# Mutating a minibinder against a Verrucomicrobiota host attachment protein

A lone glutamate sits on a helix of the target, the only acidic side chain at a site rich in lysine and arginine. The target is a host attachment protein from a Verrucomicrobiota bacterium, possibly a single domain of it, and the binder is a 94-residue miniprotein. Every structure and effect described here comes from a prediction model, and no binding has been measured.

Target sequence: MAHLLIVADRGNVKAYTVQKNPAHGRTAVLVDQLQFTEAHQRYQDQLTDQAGAFPKGDSAGQGNGIAERQTMETEKDARLFHRVGQAITEIVSRHQPLRWSVAIPAEINPHILQHVPSKLRESLRDNLKHDYVKTPASELLKRFGVE

Starting binder: SLRFEFTVSVEELAGDEELLKRFVREFLRYLERVVRSVRGRRAYRRLARSLESFRRMYRALMRDVRRGEADLDDYRFFYKKMKKRKRLFRRFAQ

In silico complex, binder last:
């Protein structure tokens, strides 16, 4: 496997191999994927239940509830980014490609990739700041510049 | 000081598997000698990790070379990573 293409966002990781077909040239073939919806839903459910459990108060009580929810969202994001980075690490380690490329939305890209060991990042070809999780496999080669 | 000269092009390596193997064997000997010569735990770890990563990439390349599936882009990527390691290791070579 010479090139692994990884696309990820907050809740999804997909990995494709670039394969050569004498009749059709190169194609992107899905070989791995993960989804983290259960963990995300559980935290949202916990926040909803916790907000409903707090006694109603004046504007001071409301302000405290908002700050506590923002802190939990930040901690939830950090745990999610760690898990996505671990998933990328496991996929790259399992497939052992010569090179790999990744697309992750710009706002979360560095927060996820910091969890990928430097020894794997040394074989990273391209780091694209896009959400290609929903991009059809037939378009990924153009997006990664590997047609 | 320990030096290593790149005397072959990427196209030459792509066209001759035995040349590729001999060149990489000599390059690995160079990298290994630099690792053995450094003092300091942090420098050793940095170079040892880079050497491990390079060996991994070489195994991945050779997997495709032996199947006749490697193309010039694969060799260009690998050659670029050899040059990067030459530059890094040269800084620690005496």
């Amino acid at each position: 496997m010479a090139h692994l293409l990884i696309v990820a966002d907050r809740g999804n990781v997909k990995a494709y191999t670039v394969q050569k077909n004498p009749a059709h040239g190169r194609t992107a073939v899905l070989v791995d994927q993960l989804q983290f919806t259960e963990a995300h839903q559980r935290y949202q459910d916990q926040l909803t239940d916790q907000a409903g459990a707090f006694p109603k108060g004046d504007s001071a009580g409301q302000g405290n509830g908002i700050a506590e929810r923002q802190t939990m969202e930040t901690e939830k994001d950090a745990r999610l980014f760690h898990r996505v980075g671990q998933a990328i690490t496991e996929i790259v380690s399992r497939h052992q490609p010569l090179r790999w490329s990744v697309a992750i939305p710009a706002e979360i890209n560095p927060h996820i990739l910091q969890h990928v060991p430097s020894k794997l990042r040394e074989s990273l070809r391209d780091n694209l700041k896009h959400d290609y999780v929903k991009t059809p496999a037939s378009e990924l080669l153009k997006r990664f510049g590997v047609e | 000081s320990l030096r290593f000269e790149f005397t072959v092009s990427v196209e030459e390596l792509a066209g001759d598997e035995e040349l590729l193997k001999r060149f990489v064997r000599e390059f690995l000997r160079y990298l290994e000698r630099v690792v053995r010569s450094v003092r300091g735990r942090r420098a050793y770890r940095r170079l040892a990790r880079s050497l491990e990563s390079f060996r991994r990439m070489y195994r991945a390349l050779m997997r495709d070379v032996r199947r006749g599936e490697a193309d010039l882009d694969d060799y260009r990527f690998f050659y670029k990573k050899m040059k990067k390691r030459k530059r890094l290791f040269r800084r620690f070579a005496q």

That glutamate, Glu122, shares its helix with Ser118, Lys119 and Ser123. The target also presents Leu98 in a loop, Lys20, Arg26 and Arg99 on strands, and its first two residues, Met1 and Ala2. The binder meets this surface with helices 3 and 4 and the loop between them. All mutations are in the binder, and each candidate is compared with the parent sequence, the best design so far.

## 1. M57L and F78Q

With M57L and F78Q, the candidate is expected to be a much weaker binder. In the parent, Met57 on helix 3 rests against target Ser123, and Phe78 on helix 4 grazes target Leu98. The mutant cannot be placed reliably. Either a branched leucine or the loss of an aromatic ring could disturb the packing.

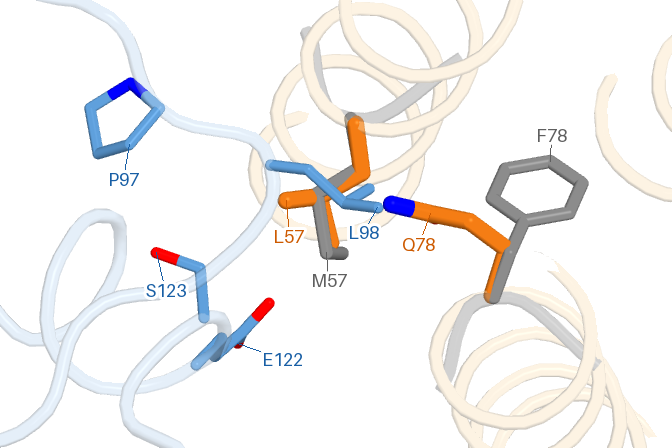
M57L and F78Q overlaid on the parent pose near target Leu98 and Ser123, with old side chains gray, new ones orange and target residues blue. These views use one predicted model apiece and draw its polar contacts as dashes; the text goes by what most predictions agree on, which may be fewer bonds.

## 2. S53T

S53T is expected to make a far weaker binder. Ser53 on helix 3 hydrogen-bonds to target Glu122 and the backbone of target Lys119. Threonine still touches Glu122 but forms neither bond, and the salt bridge from binder Asp71 to target Lys20 also disappears. The extra methyl group may crowd a close approach between helices.

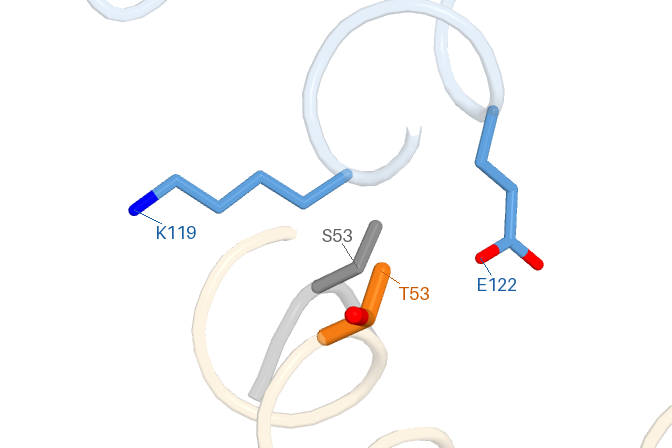
S53T beside target Lys119 and Glu122.

## 3. R85A

A much weaker binder is expected from R85A. Arg85 on helix 4 forms a salt bridge with target Glu122, whereas alanine makes no lasting contact. Since nothing else is mutated, this charge pair is probably an important anchor.

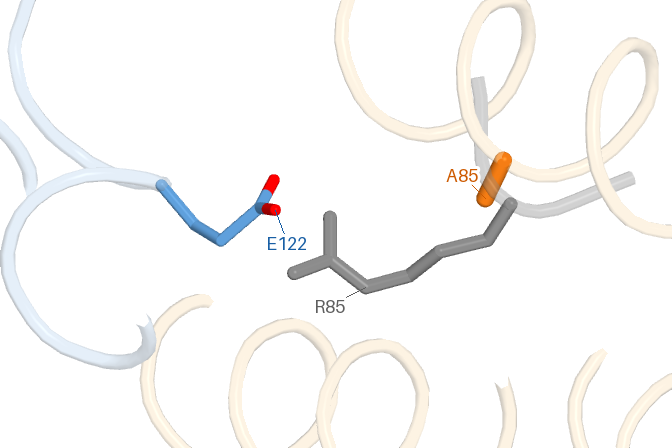
R85A and target Glu122.

## 4. E52M, S53K and F78E

Combining E52M, S53K and F78E gives what is expected to be a far weaker binder. Before mutation, Glu52 brushes target Lys119, Ser53 bonds to the same target helix, and Phe78 skims target Leu98. No dependable pose emerges afterward. A long lysine at 53 fits the crowding idea, though a charge replacing Phe78 could also be responsible.

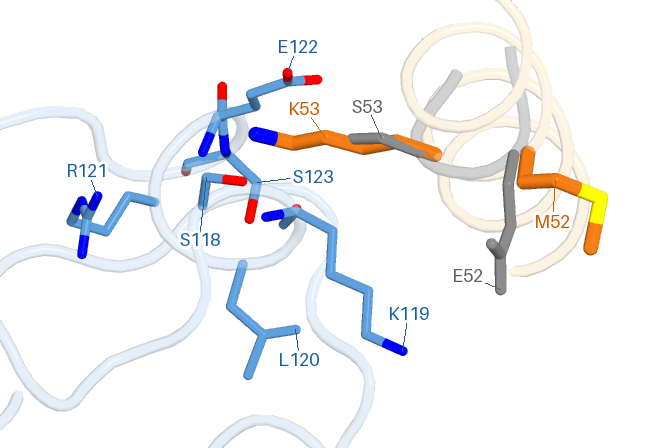
S53K and E52M overlaid on the parent pose, facing target Ser118 through Ser123.

## 5. D64E

The D64E candidate is expected to be a stronger binder. Asp64 on helix 3 hydrogen-bonds to the backbone of target Met1 and Ala2. Glutamate keeps the Met1 bond and lies against both residues, so its extra methylene may allow a snugger fit. Binder Arg56 also loses a like-charge encounter with target Lys119. D64E enters the parent sequence.

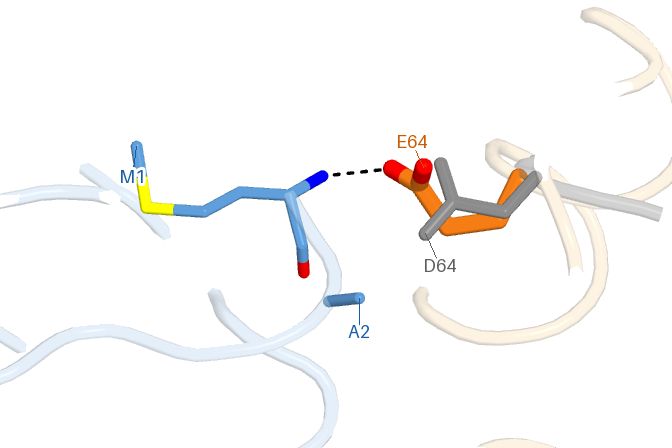
D64E next to target Met1 and Ala2.

## 6. S50T, D71N and D74S

S50T, D71N and D74S together are expected to yield a much weaker binder. Ser50 has only a glancing contact with target Glu122. Asp71, in the binder loop, pairs with target Lys20 and Arg26, while Asp74 on helix 4 pairs with target Arg99. The mutant's placement is uncertain, plausibly because two charges that complement this basic patch are gone.

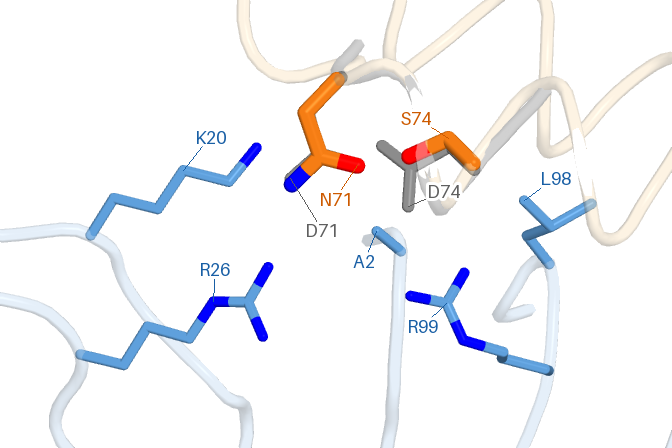
D74S and D71N overlaid on the parent pose near target Lys20, Arg26 and Arg99.

## 7. A60L, D71K and D74I

A candidate carrying A60L, D71K and D74I is expected to be a far weaker binder. The small Ala60 sits against target Leu98, and the two aspartates serve the basic patch. Again there is no trustworthy pose. Lysine could repel the patch, isoleucine cannot pair with target Arg99, and leucine may be too large at 60, but these effects cannot be separated.

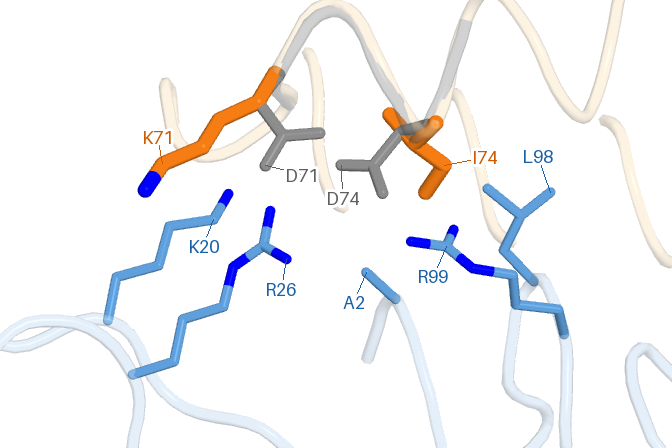
D74I and D71K overlaid on the parent pose near target Lys20, Arg26 and Arg99.

## 8. A70W and F77V

For A70W with F77V, the expectation is a much weaker binder. Phe77 on helix 4 spans target Leu98, Arg99, Ser123 and Arg125, while valine reaches only Leu98. Loop residue 70 goes from grazing target Lys20 to leaning on Leu98, and the binder shifts, losing contacts with target Lys119. Removal of the broad ring is a likely cause, although the bulky tryptophan may contribute.

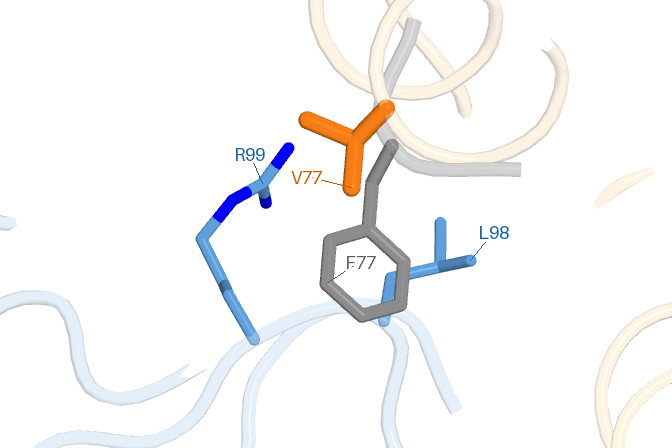
F77V near target Leu98 and Arg99, with the old binder overlaid on the new pose.

## 9. E64N

E64N is expected to produce a weaker binder. Asparagine keeps glutamate's hydrogen bond to target Met1 and its packing with Met1 and Ala2, so the contacts do not explain the drop. Both aspartate and asparagine trail glutamate here, suggesting that length matters.

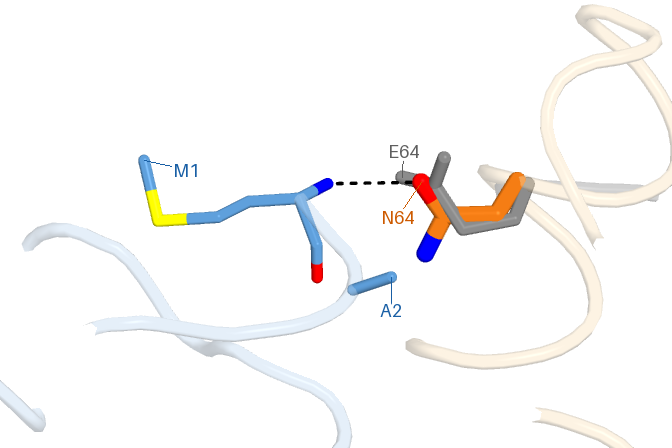
E64N next to target Met1 and Ala2.

## 10. R49D, D73E and L88R

With R49D, D73E and L88R, a stronger binder is expected. On helix 4, Asp73 pairs only with target Arg26, whereas the longer glutamate also reaches target Arg99 and Arg125. Arg88 adds a salt bridge to target Glu122 where leucine had no stable contact. Position 49 on helix 3 stays peripheral but now offers a negative charge near target Lys119, although binder Glu52 loses its bridge to that lysine.

Better charge matching may explain the gain, with no single mutation isolated. All three join the parent sequence.

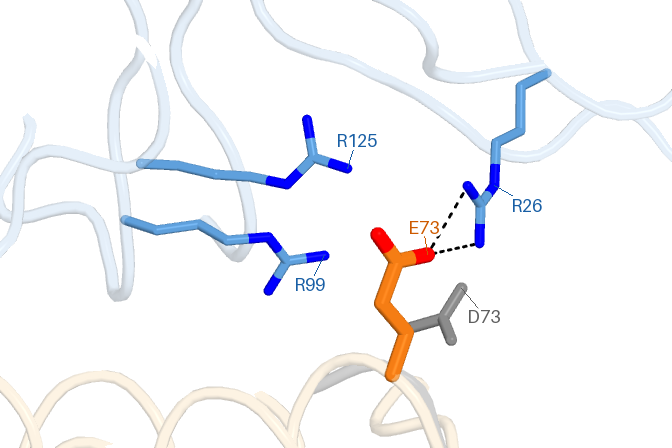
D73E among target Arg26, Arg99 and Arg125.

## 11. S53G and F54M

The pair S53G and F54M is expected to give a stronger binder. Glycine gives up serine's hydrogen bond to the target Lys119 backbone, and neither residue at 54 holds a contact with the target. Their helix 3 neighbors gain: Asp49 hydrogen-bonds to target Ser118, Glu52 meets target Lys119, and Arg56 meets target Leu120. Binder Glu73 loses its bridge to target Arg125.

Removing the side chain at 53 may let the helix settle, consistent with the poor showing of threonine and lysine, but Met54 could also help. Both are carried forward.

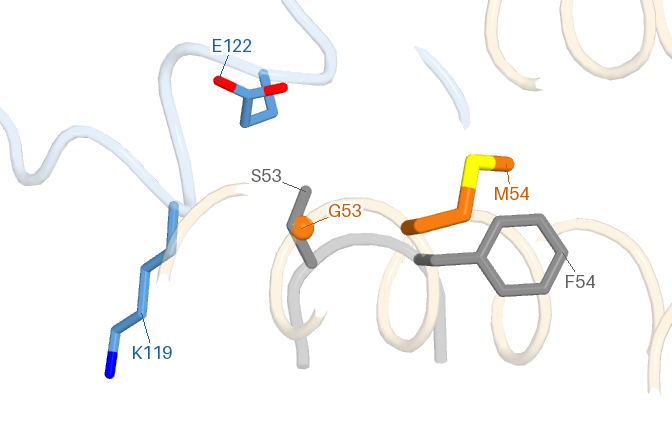
S53G and F54M near target Lys119 and Glu122.

## 12. R88E

R88E is expected to leave the binder about as strong as before. The salt bridge to target Glu122 is lost, and the new glutamate finds no steady partner. This bridge therefore seems dispensable, unlike the one from binder Arg85. The parent sequence keeps Arg88.

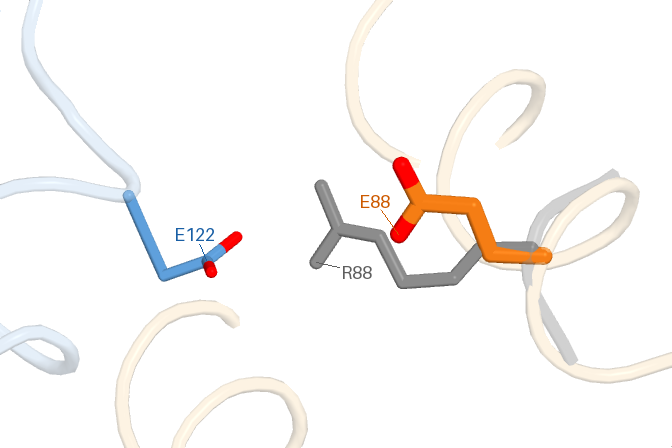
R88E and target Glu122.

## 13. D49K, K81H and R88T

D49K, K81H and R88T make a candidate that is expected to be a weaker binder. Lys49 loses aspartate's contacts with target Ser118 and Lys119. On helix 4, Lys81 hydrogen-bonds to the backbone of target Glu122 and Leu124, but the shorter histidine only skims Glu122. Thr88 drops the salt bridge, a loss tolerated in candidate 12, so suspicion falls mainly on 49 and 81.

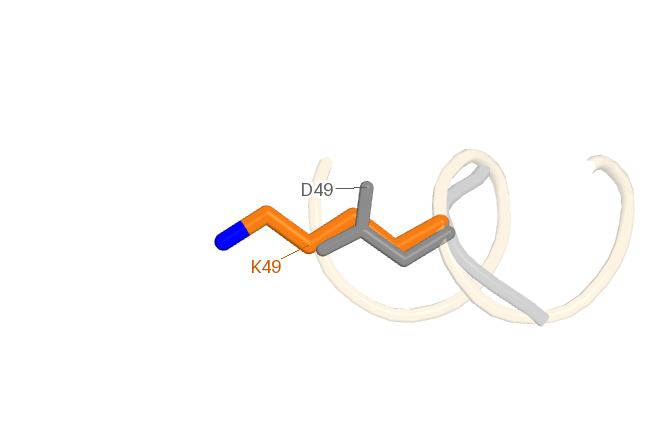
D49K with the old binder overlaid on the new pose and no target residue close enough to draw.

## 14. E69D

After E69D, the binder is expected to be neither stronger nor weaker. This loop residue hydrogen-bonds to target Lys20 through its own backbone in both versions, which probably makes side-chain length unimportant. Glu69 stays.

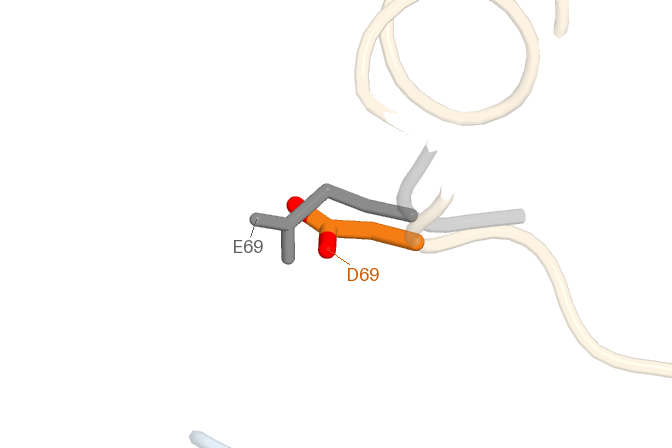
E69D, with no target residue close enough to draw.

## 15. R56K, M57R and R88H

A far weaker binder is expected when R56K, M57R and R88H are combined. In the parent, Arg56 lies against target Leu120, Met57 against target Glu122 and Ser123, and Arg88 pairs with Glu122. The mutant has no well-defined pose. Putting a charge into methionine's packing site is one plausible cause.

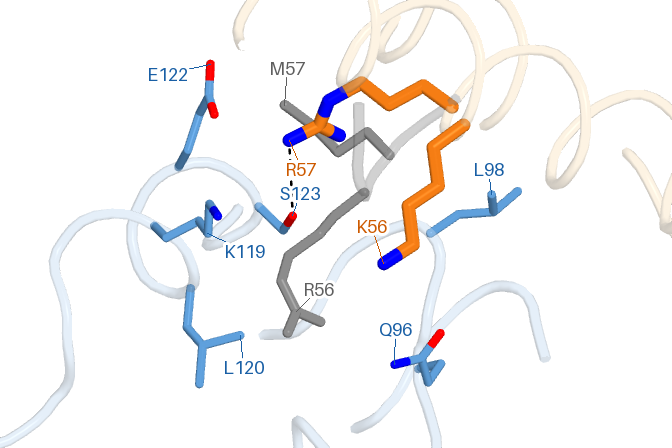
M57R and R56K near target Leu98, Leu120, Glu122 and Ser123.

## 16. M57S, E73K and R88K

The candidate with M57S, E73K and R88K is expected to be a much weaker binder. Ser57 loses methionine's packing with target Glu122 and Ser123, only brushing target Leu98. Lys73 touches target Arg125 but forfeits the bridges to target Arg26 and Arg99, and Lys88 has no lasting partner. Lost packing and reversed charge probably both contribute.

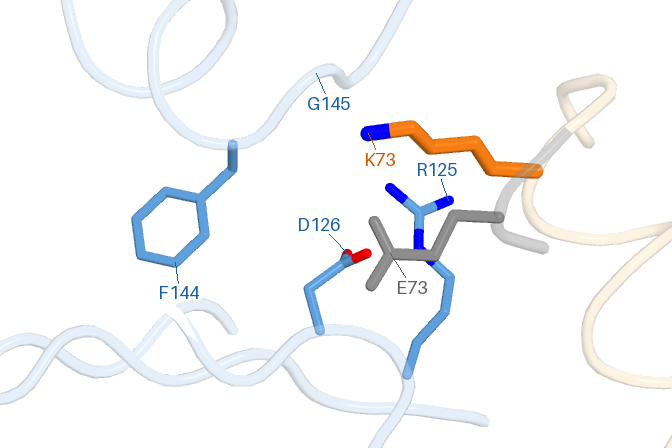
E73K near target Arg125 and Asp126, with the old binder overlaid on the new pose.

## 17. M57L and R88K

M57L with R88K is expected to result in a weaker binder. Leucine keeps the contact with target Ser123 but trades target Glu122 for Leu98, while Lys88 only grazes Glu122. Binder Asp49 and Glu52 lose their contacts with target Ser118 and Lys119, respectively. Given the tolerance at 88, leucine is the likelier cause, perhaps because it lacks methionine's flexible reach.

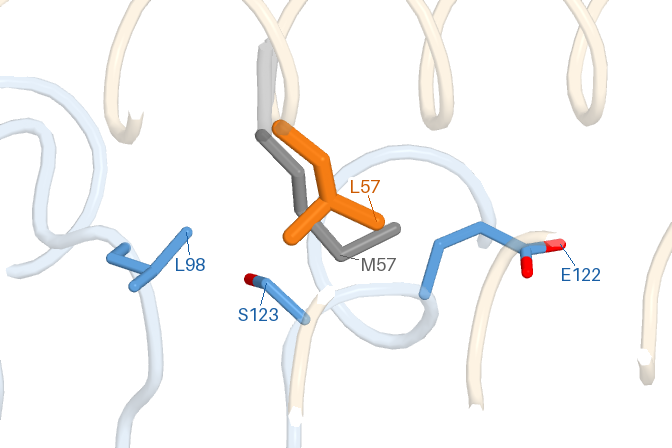
M57L near target Leu98, Glu122 and Ser123.

## What the predictions favor

The best design is candidate 11, carrying R49D, S53G, F54M, D64E, D73E and L88R. Its interface is confidently modelled, and it is expected to be a much stronger binder than the starting design.

Final binder: SLRFEFTVSVEELAGDEELLKRFVREFLRYLERVVRSVRGRRAYRRLADSLEGMRRMYRALMREVRRGEADLEDYRFFYKKMKKRKRRFRRFAQ

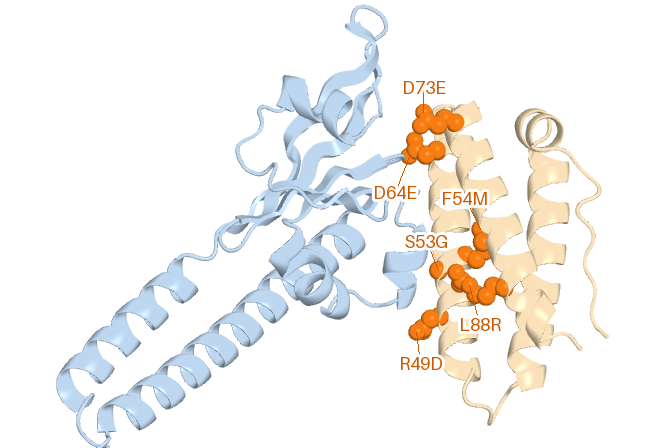
The final complex, with the target pale blue, the binder pale orange and side chains that differ from the start as orange spheres.

The predictions favor acidic binder residues at 71, 73 and 74, facing target Lys20, Arg26 and Arg99. Around target Glu122 they favor Arg85 for its salt bridge and the long Lys81 for backbone hydrogen bonds. Between these charged regions, the broad Phe77, flexible Met57, Ala60 and Leu61 cover target Leu98 and Ser123. At the edges, Glu64 suits the target's N-terminus and Asp49 suits target Ser118 and Lys119. Position 53 appears to need very little bulk, while 69 and 88 tolerate some change.

The clearest things to avoid, each tested alone, are removing Arg85, placing threonine at 53 and shortening Glu64. Candidates with several mutations also argue, less directly, against neutralizing or reversing the acidic cluster, shrinking Phe77 and replacing Met57.